Side-chain swaps in a minibinder against a TRAM domain protein

The target is a TRAM domain-containing protein from metagenomes, possibly one domain of a longer chain. The site spans strands, loops and a helical surface. Nothing here is measured experimentally: structures and binding effects alike are computational predictions.

Target sequence: MGELQKLFLGEKLTVRVLPGRGGKPIGRLQDGRVILFDQDNPYWSILAPGQSVECHVKVMSENYIIVDPISEPEAAVIVHYPEEEDFPDIDMKPIIKDLEKMIKKVKGKNAEIVPRALLRIIQLEQLIIKILKRG

Starting binder, 66 residues: SKYKNLSPAEYARELDREAREAMKSPPGVPSAEEAIGMIARAARYLRDGSPLERQAGINYLQYVAQ

The two are predicted to dock like this:
Amino acid sequence: MGELQKLFLGEKLTVRVLPGRGGKPIGRLQDGRVILFDQDNPYWSILAPGQSVECHVKVMSENYIIVDPISEPEAAVIVHYPEEEDFPDIDMKPIIKDLEKMIKKVKGKNAEIVPRALLRIIQLEQLIIKILKRG
Amino acid sequence: SKYKNLSPAEYARELDREAREAMKSPPGVPSAEEAIGMIARAARYLRDGSPLERQAGINYLQYVAQ
């Protein structure tokens, strides 16, 4: 049984960004309340899950708080974004084929969503690699 | 923002709805719907985004791929 985290308006806290509905960025307090980011904040468009961001508490409510990011978010795992020599020449065609087979075998609309999402991730990662190599 | 034209009561109801929806998912494990949304955001950011937005797009893909 958890204890509510004591917070004050204007209090500074570091928020780990998590995915919310539709993939939008949210956070969570230790007591389970949802942290919503002010969508008018200039950093809103660059928030992404896995980041940590310093914020001020702007609004408090029973089931959520709203925070205002005050600095550029920091990614949890970024040492270097890929340089050309860091891109492995891995043939992705077999992995793509396996995912396509899984999509055909999985029954029900909801069950096939995960392998479709994984396939799109691989395709987008391949696109990212091409963009970064072209510079 | 999508909240710009709401009355204070409507705004509070929308935020409560969003909080309740977010609480349905286990923390840190995206649902299929969340994963699809993250991929869609990444695609837009990589296509149209500023350098910082493209970085965020890569972060979305890294998170989904973990």
């Amino acid at each position: 049984m958890g204890e509510l985290q004591k917070l004050f308006l204007g209090e500074k806290l570091t928020v780990r960004v998590l995915p919310g509905r539709g993939g939008k960025p949210i956070g969570r307090l230790q007591d389970g309340r949802v942290i919503l980011f002010d969508q008018d904040n200039p950093y809103w468009s660059i928030l992404a899950p896995g980041q940590s961001v310093e914020c001020h508490v702007k609004v408090m409510s029973e089931n959520y708080i709203i925070v205002d990011p005050i600095s550029e978010p920091e990614a949890a795992v970024i040492v270097h974004y890929p340089e050309e020599e860091d891109f492995p020449d891995i043939d992705m065609k077999p992995i793509i084929k396996d995912l396509e087979k899984m999509i055909k075998k999985v029954k029900g609309k909801n069950a096939e969503i995960v392998p479709r999402a994984l396939l799109r991730i691989i395709q987008l990662e391949q696109l990212i690699i091409k963009i970064l190599k072209r510079g | 923002s999508k909240y710009k034209n709401l009355s204070p009561a409507e705004y509070a109801r929308e935020l409560d709805r969003e909080a309740r929806e977010a609480m349905k998912s286990p923390p840190g494990v995206p649902s299929a719907e969340e994963a699809i949304g993250m991929i869609a955001r990444a695609a837009r950011y990589l296509r149209d985004g500023s350098p910082l937005e493209r970085q965020a797009g890569i972060n979305y893909l890294q998170y989904v791929a973990q």

Every swap is in the binder. Each design is built from and compared with the reference, the best design so far, and its swaps are dropped unless it becomes the new reference.

Design 1. Ala35Asp and Ala56Ile change one alanine with no steady contact and another resting against target Ile46. The calculation strongly disfavors the pair, and no reliable pose emerges. Position 56 may lack room for a branched side chain, but the new charge could equally be responsible.

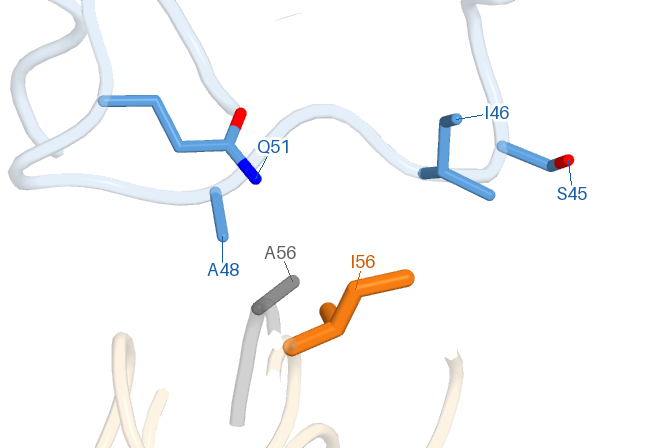
Ala56Ile beside target Ser45 and Ile46, with the old side chain gray, the new one orange and target residues blue. These views use one predicted model apiece and draw its polar contacts as dashes; some don't hold up in repeat predictions, and the text doesn't count them.

Design 2. Leu61Asn replaces a leucine lying against target Leu124 and Ile128. Predicted binding weakens sharply, and the binder cannot be placed with confidence. A polar amide is probably a poor partner for these aliphatic side chains.

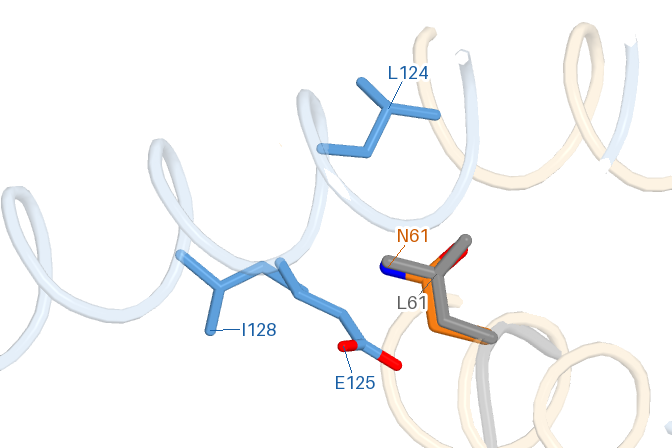
Leu61Asn, overlaid on the reference pose, near target Leu124 and Ile128.

Design 3. Glu34Gln removes the charge from a side chain touching target Gly20. The modelled interface improves, making this the reference. Gln34 hydrogen-bonds to the backbone of target Pro19 and Gly20 and also meets Gly23. The likely reason is that an amide can donate to backbone carbonyls, which a carboxylate cannot.

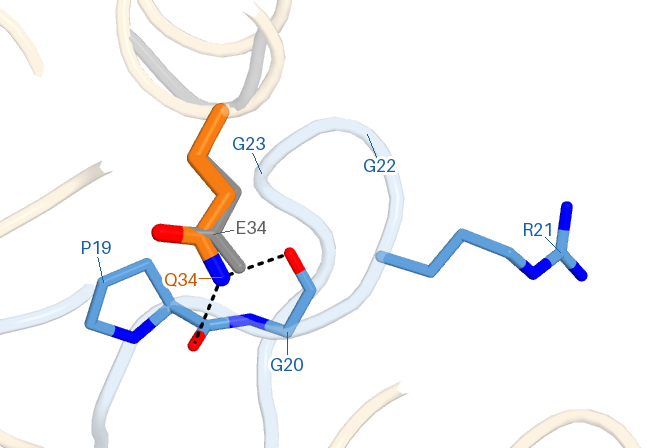
Glu34Gln along target Pro19 to Gly23, with the old binder overlaid on the new pose.

Design 4. Arg47Trp, Glu53Thr, Asn59Ile and Ala65Arg come together. Glu53 hydrogen-bonds to target Ser45 and Asn59 to target Gln51; the other two have no steady partner. The design is predicted to bind far worse, with no dependable pose. Losing those hydrogen bonds could matter, though no swap is isolated.

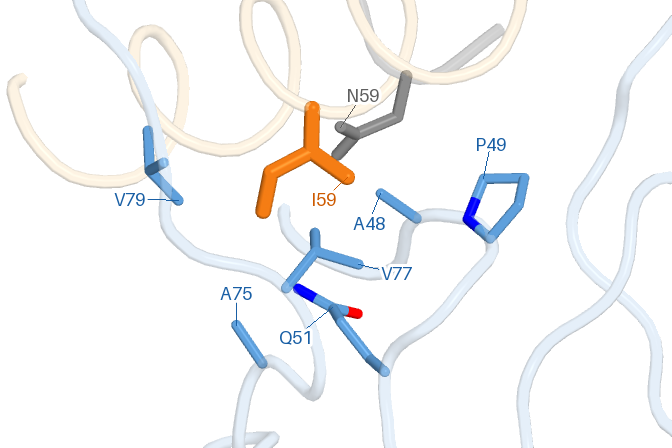
Asn59Ile near target Ala48, Pro49 and Gln51.

Design 5. Ala19Met, Glu21Lys, Leu46Tyr and Leu52Phe alter residues that respectively meet target Val34 and Tyr64, graze Arg21, contact Tyr81 and touch Ile46. The modelled interface deteriorates badly, leaving the placement uncertain. Three contact residues grow at once, so crowding is plausible.

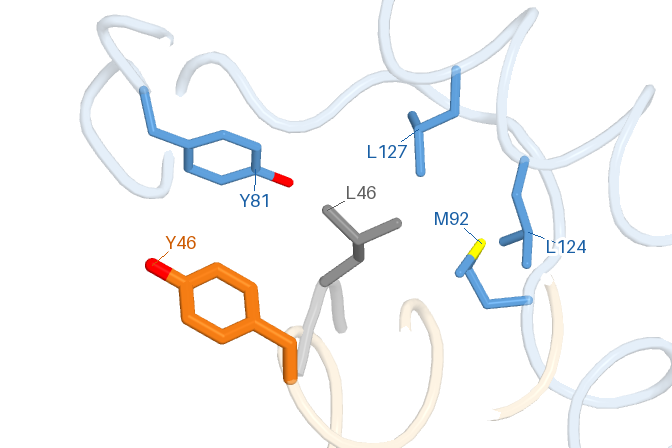
Leu46Tyr, overlaid on the reference pose, near target Tyr81 and Met92.

Design 6. Ala40Leu enlarges a residue that only brushes target Ile103, while Leu46Arg replaces one that meets target Tyr81 and bonds to it through the backbone. The pair is predicted to strengthen binding and becomes the reference. Leu40 reaches target Ile96, Leu99 and Glu100. Arg46 lies against target Phe87 and Met92 and hydrogen-bonds to the Pro88 backbone, while binder Arg44 gains a salt bridge to target Glu100. The added reach probably helps, but the credit cannot be divided.

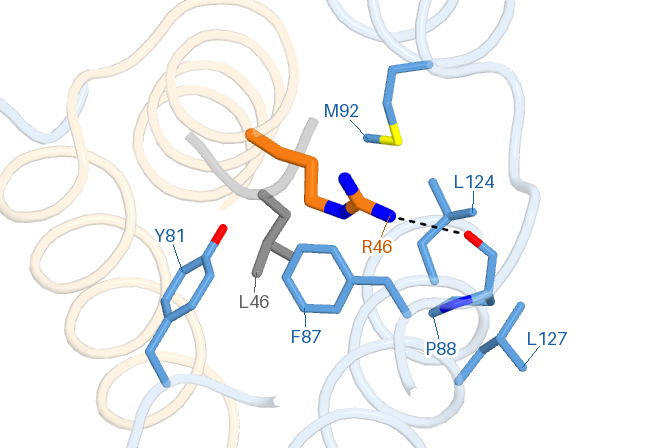
Leu46Arg among target Tyr81, Phe87, Pro88 and Met92.

Design 7. The swaps are Glu33Leu, Met38Lys, Glu53Phe and Leu61Trp. The glutamates hydrogen-bond to the target's Gly22 backbone and Ser45, respectively; Met38 covers target Pro19, Gly23 and Pro49, and Leu61 meets target Ile128. This set is heavily disfavored and yields no trustworthy pose. Lost hydrogen bonds, charge on a nonpolar patch and added bulk are all possible causes.

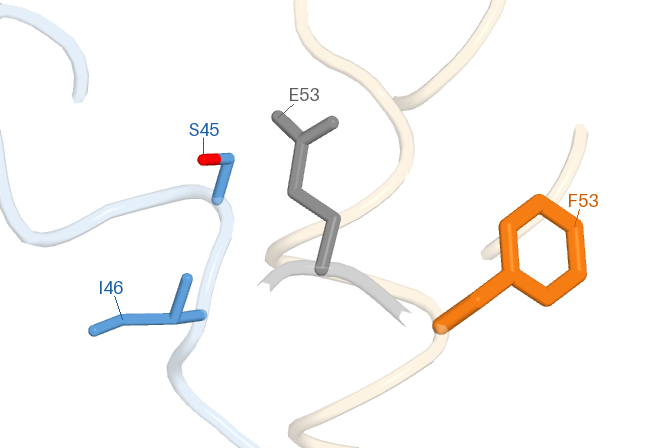
Glu53Phe, overlaid on the reference pose, beside target Ser45 and Ile46.

Design 8. Gln55Glu puts a charge on a residue resting against target Val79. It is expected to hurt considerably. Glu55 keeps no steady contact, perhaps because a carboxylate prefers water to a valine surface.

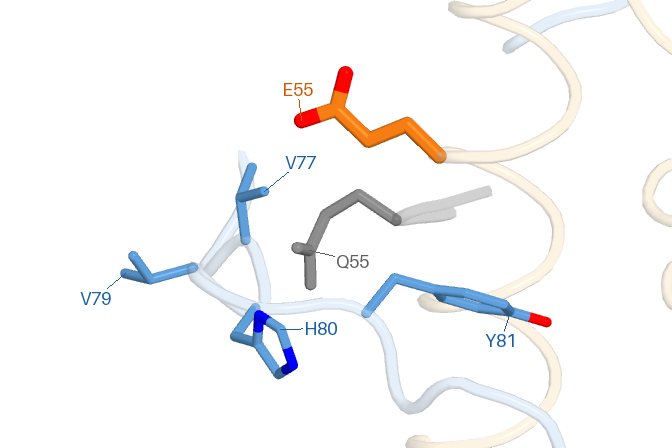
Gln55Glu near target Val79, His80 and Tyr81.

Design 9. Leu40Glu and Arg46Lys change the residues reaching target Ile96 and Phe87, while Leu52Phe and Gln62Asn change those touching target Ile46 and grazing Val79. Predicted binding is far worse, and the pose is unresolved. Glu40 would face hydrophobic residues and target Glu100, which makes it a suspect, though only one of four.

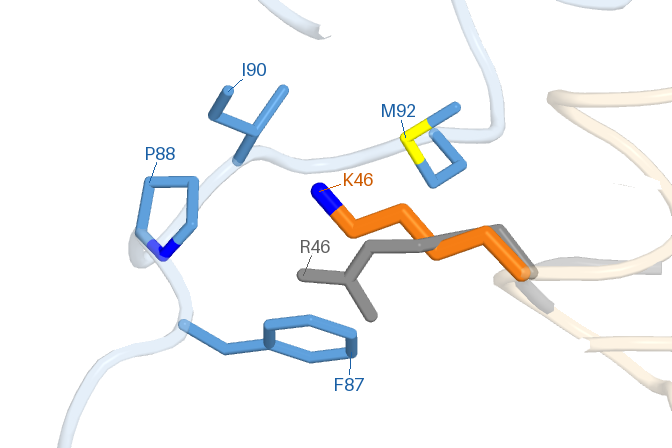
Arg46Lys, overlaid on the reference pose, near target Phe87, Pro88 and Met92.

Design 10. Ala32Pro and Ala35Met alter residues without steady contacts. Alongside them, Ile36Leu changes a partner of target Met102, Ile103, Val106 and Ala117, and Arg44Lys a partner of target Ile96 and Glu100. The modelled interface deteriorates. Leu36 retains only Ile103, Lys44 loses both partners, and the other two add almost nothing. Even conservative swaps seem able to spoil the fit.

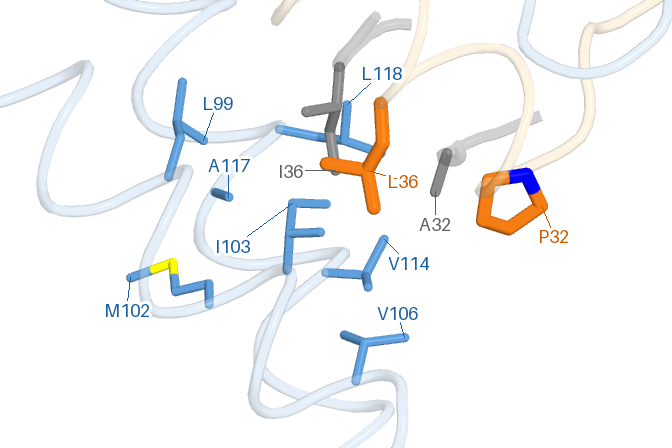
Ile36Leu and Ala32Pro near target Ile103, Val106, Val114 and Ala117.

Design 11. Asn59Leu replaces a residue in light contact with target Ala48, Pro49, Gln51, Ala75 and Val79. The calculation strongly disfavors it and finds no convincing pose. The contacts do not explain so large a loss.

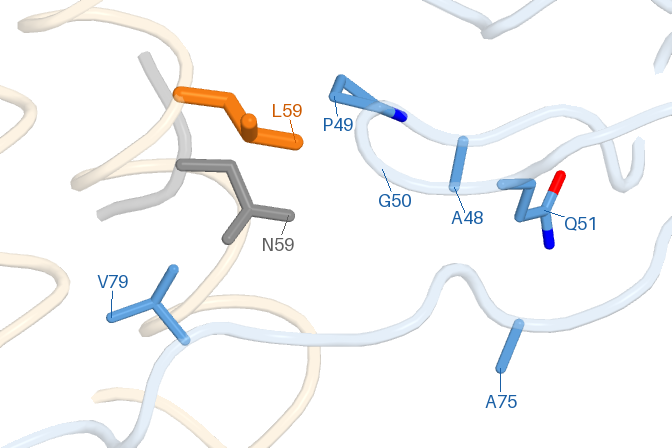
Asn59Leu near target Ala48, Pro49, Gln51 and Ala75.

Design 12. Asn59Leu returns with Gln62Leu, at a position that brushes target Val79. The design is predicted to bind worse, though less severely than with Leu59 alone. Leu59 meets target Ala48, Gln51 and Ala75, and Leu62 grazes Val77 and Val79. Binder Met38 and Tyr63 lose target Pro49 and Gly50, respectively, which may offset those gains.

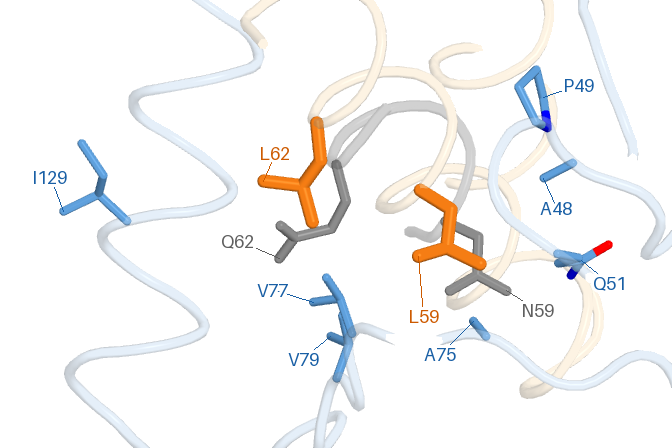
Asn59Leu and Gln62Leu near target Ala48, Gln51, Val77 and Val79.

Design 13. Ala22Asp changes a residue that touches target Val34 and bonds through its backbone to Arg28. Predicted binding is essentially unchanged, so the reference stands. Asp22 keeps both contacts, adding a salt bridge to target Lys24, a hydrogen bond to the Arg21 backbone and contact with Ile26. The cost of stripping water from the charge may cancel the benefit.

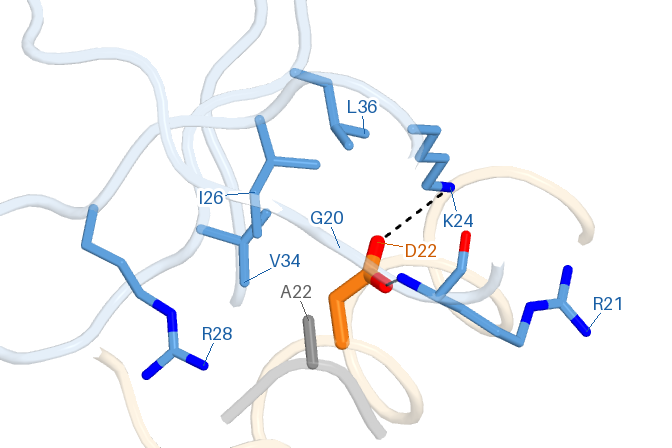
Ala22Asp among target Arg21, Lys24, Arg28 and Val34.

Design 14. Ala56Asp and Leu61Met alter the partners of target Ile46 and Ile128. Together they are predicted to weaken binding greatly, and the binder has no well-defined position. Both designs that enlarge Ala56 fare badly, consistent with a tight space, but neither tests it alone.

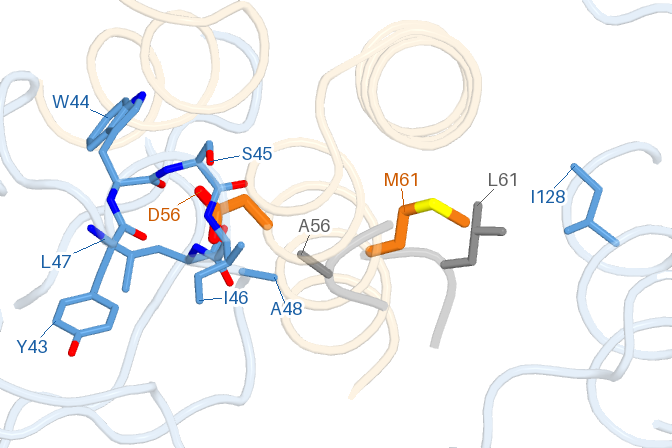
Leu61Met and Ala56Asp, overlaid on the reference pose, near target Ile46 and Ile128.

Design 15. Gln62Leu is tried alone, replacing the light contact with target Val79. The calculation is about indifferent, and the swap is not kept. Leu62 sits more firmly on Val79, while binder Asp16 loses a hydrogen bond to target Asn63, possibly an even trade.

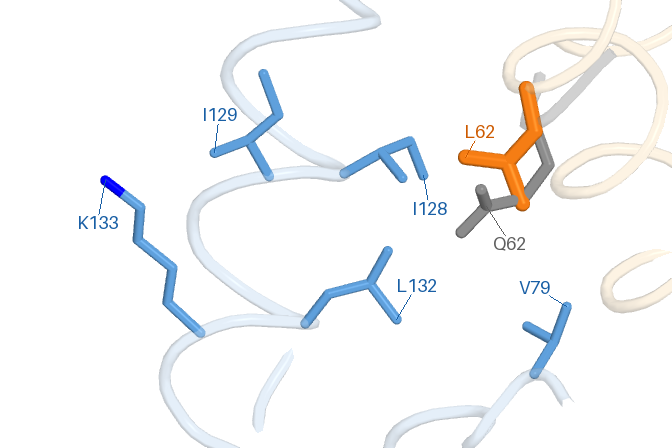
Gln62Leu near target Val79, Ile128 and Ile129.

Design 16. Leu40Trp enlarges the side chain against target Ile96, Leu99 and Glu100. This is expected to hurt. The pose shifts, Trp40 finds no steady partner, and binder Ile36 loses target Ile103 and Ala117. The indole is probably too large for the space leucine occupies.

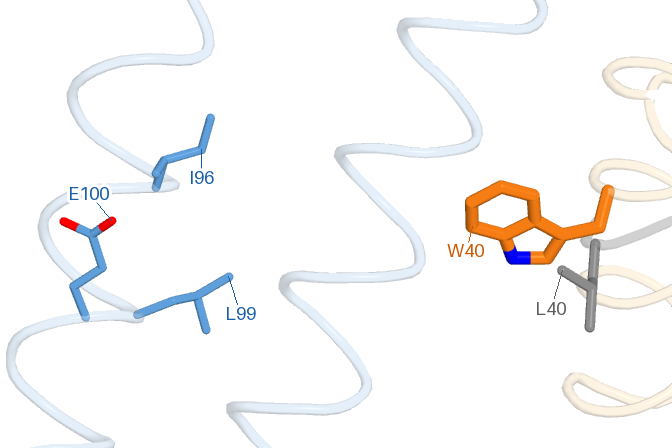
Leu40Trp near target Ile96, Leu99 and Glu100.

Design 17. Ala22Asp, Ala35Lys, Leu52Gln and Asn59Leu are combined. Ala22 meets target Arg28 and Val34, Ala35 has no steady partner, Leu52 touches target Ile46, and Asn59 grazes the patch around target Ala48. The calculation favors this design, and it becomes the reference. Asp22 now rests against target Arg21, and Leu59 against Ala48 and Gln51. Gln52 only brushes Ile46, Lys35 makes no steady contact, and binder Ala19 and Met23 gain target Asn63. Since Asp22 alone is neutral and Leu59 alone strongly disfavored, the gain seems to depend on context, in a way the contacts do not explain.

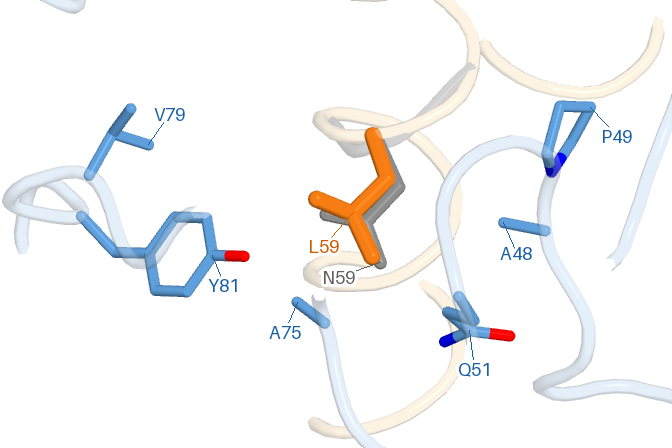
Asn59Leu near target Ala48, Gln51 and Tyr81.

Design 18. Glu21Tyr and Leu59Phe put aromatic rings where the binder grazes target Arg21 and meets Ala48 and Gln51. The modelled interface deteriorates. Tyr21 lies against Arg21 and Phe59 adds target Ala75 and Ala76, but binder Ala19, Met23 and Pro27 lose target Val34, Gly32 and Arg28, respectively. The rings may gain their contacts at the expense of the fit elsewhere.

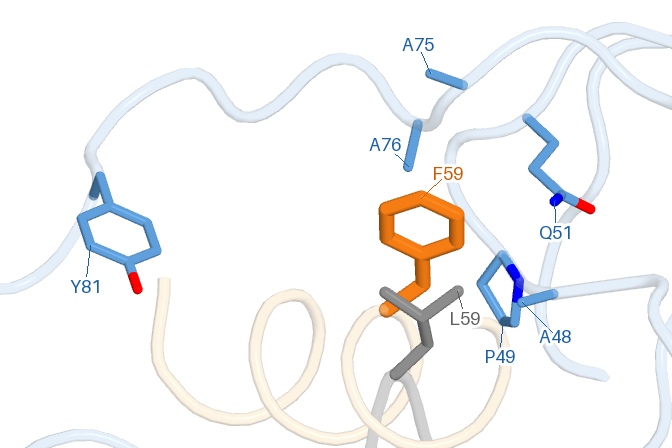
Leu59Phe near target Ala48, Gln51, Ala75 and Ala76.

Design 17 is the best overall, carrying Ala22Asp, Glu34Gln, Ala35Lys, Ala40Leu, Leu46Arg, Leu52Gln and Asn59Leu. It is predicted to bind far better than the start, with a confidently modelled interface.

Final binder: SKYKNLSPAEYARELDREAREDMKSPPGVPSAEQKIGMILRAARYRRDGSPQERQAGILYLQYVAQ

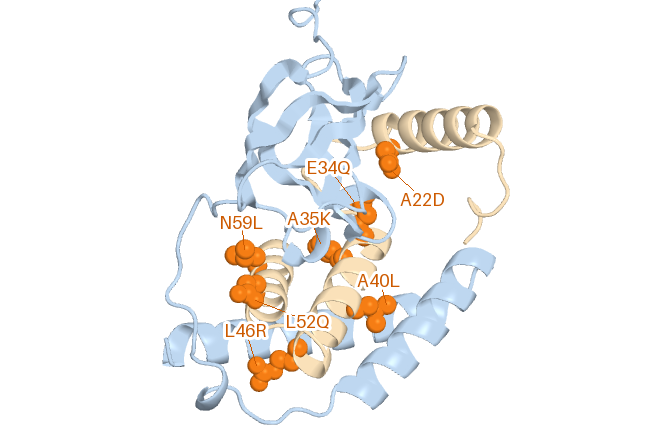
The final complex, with the target pale blue, the binder pale orange and side chains that differ from the start as orange spheres.

Against this target, the predictions most clearly favor a neutral amide at binder position 34 for the backbone around target Gly20, leucine at 61 against target Ile128, and glutamine over glutamate at 55. The final interface also rests on binder Leu15 and Ala19 against target Tyr64, Met38 against Pro19, Tyr60 and Tyr63 around Pro49, Glu53 bonded to Ser45, and a small Ala56 against Ile46, though none of these is tested alone.

The predictions favor Leu40 and Arg46 as a pair, although neither is a steady contact in the final model, and Leu59 only in company with the other swaps of design 17. They argue against tryptophan at 40, asparagine at 61 and, more tentatively, new charge or bulk at snug nonpolar contacts. Extra contacts at one position count for little when the surrounding interface loosens.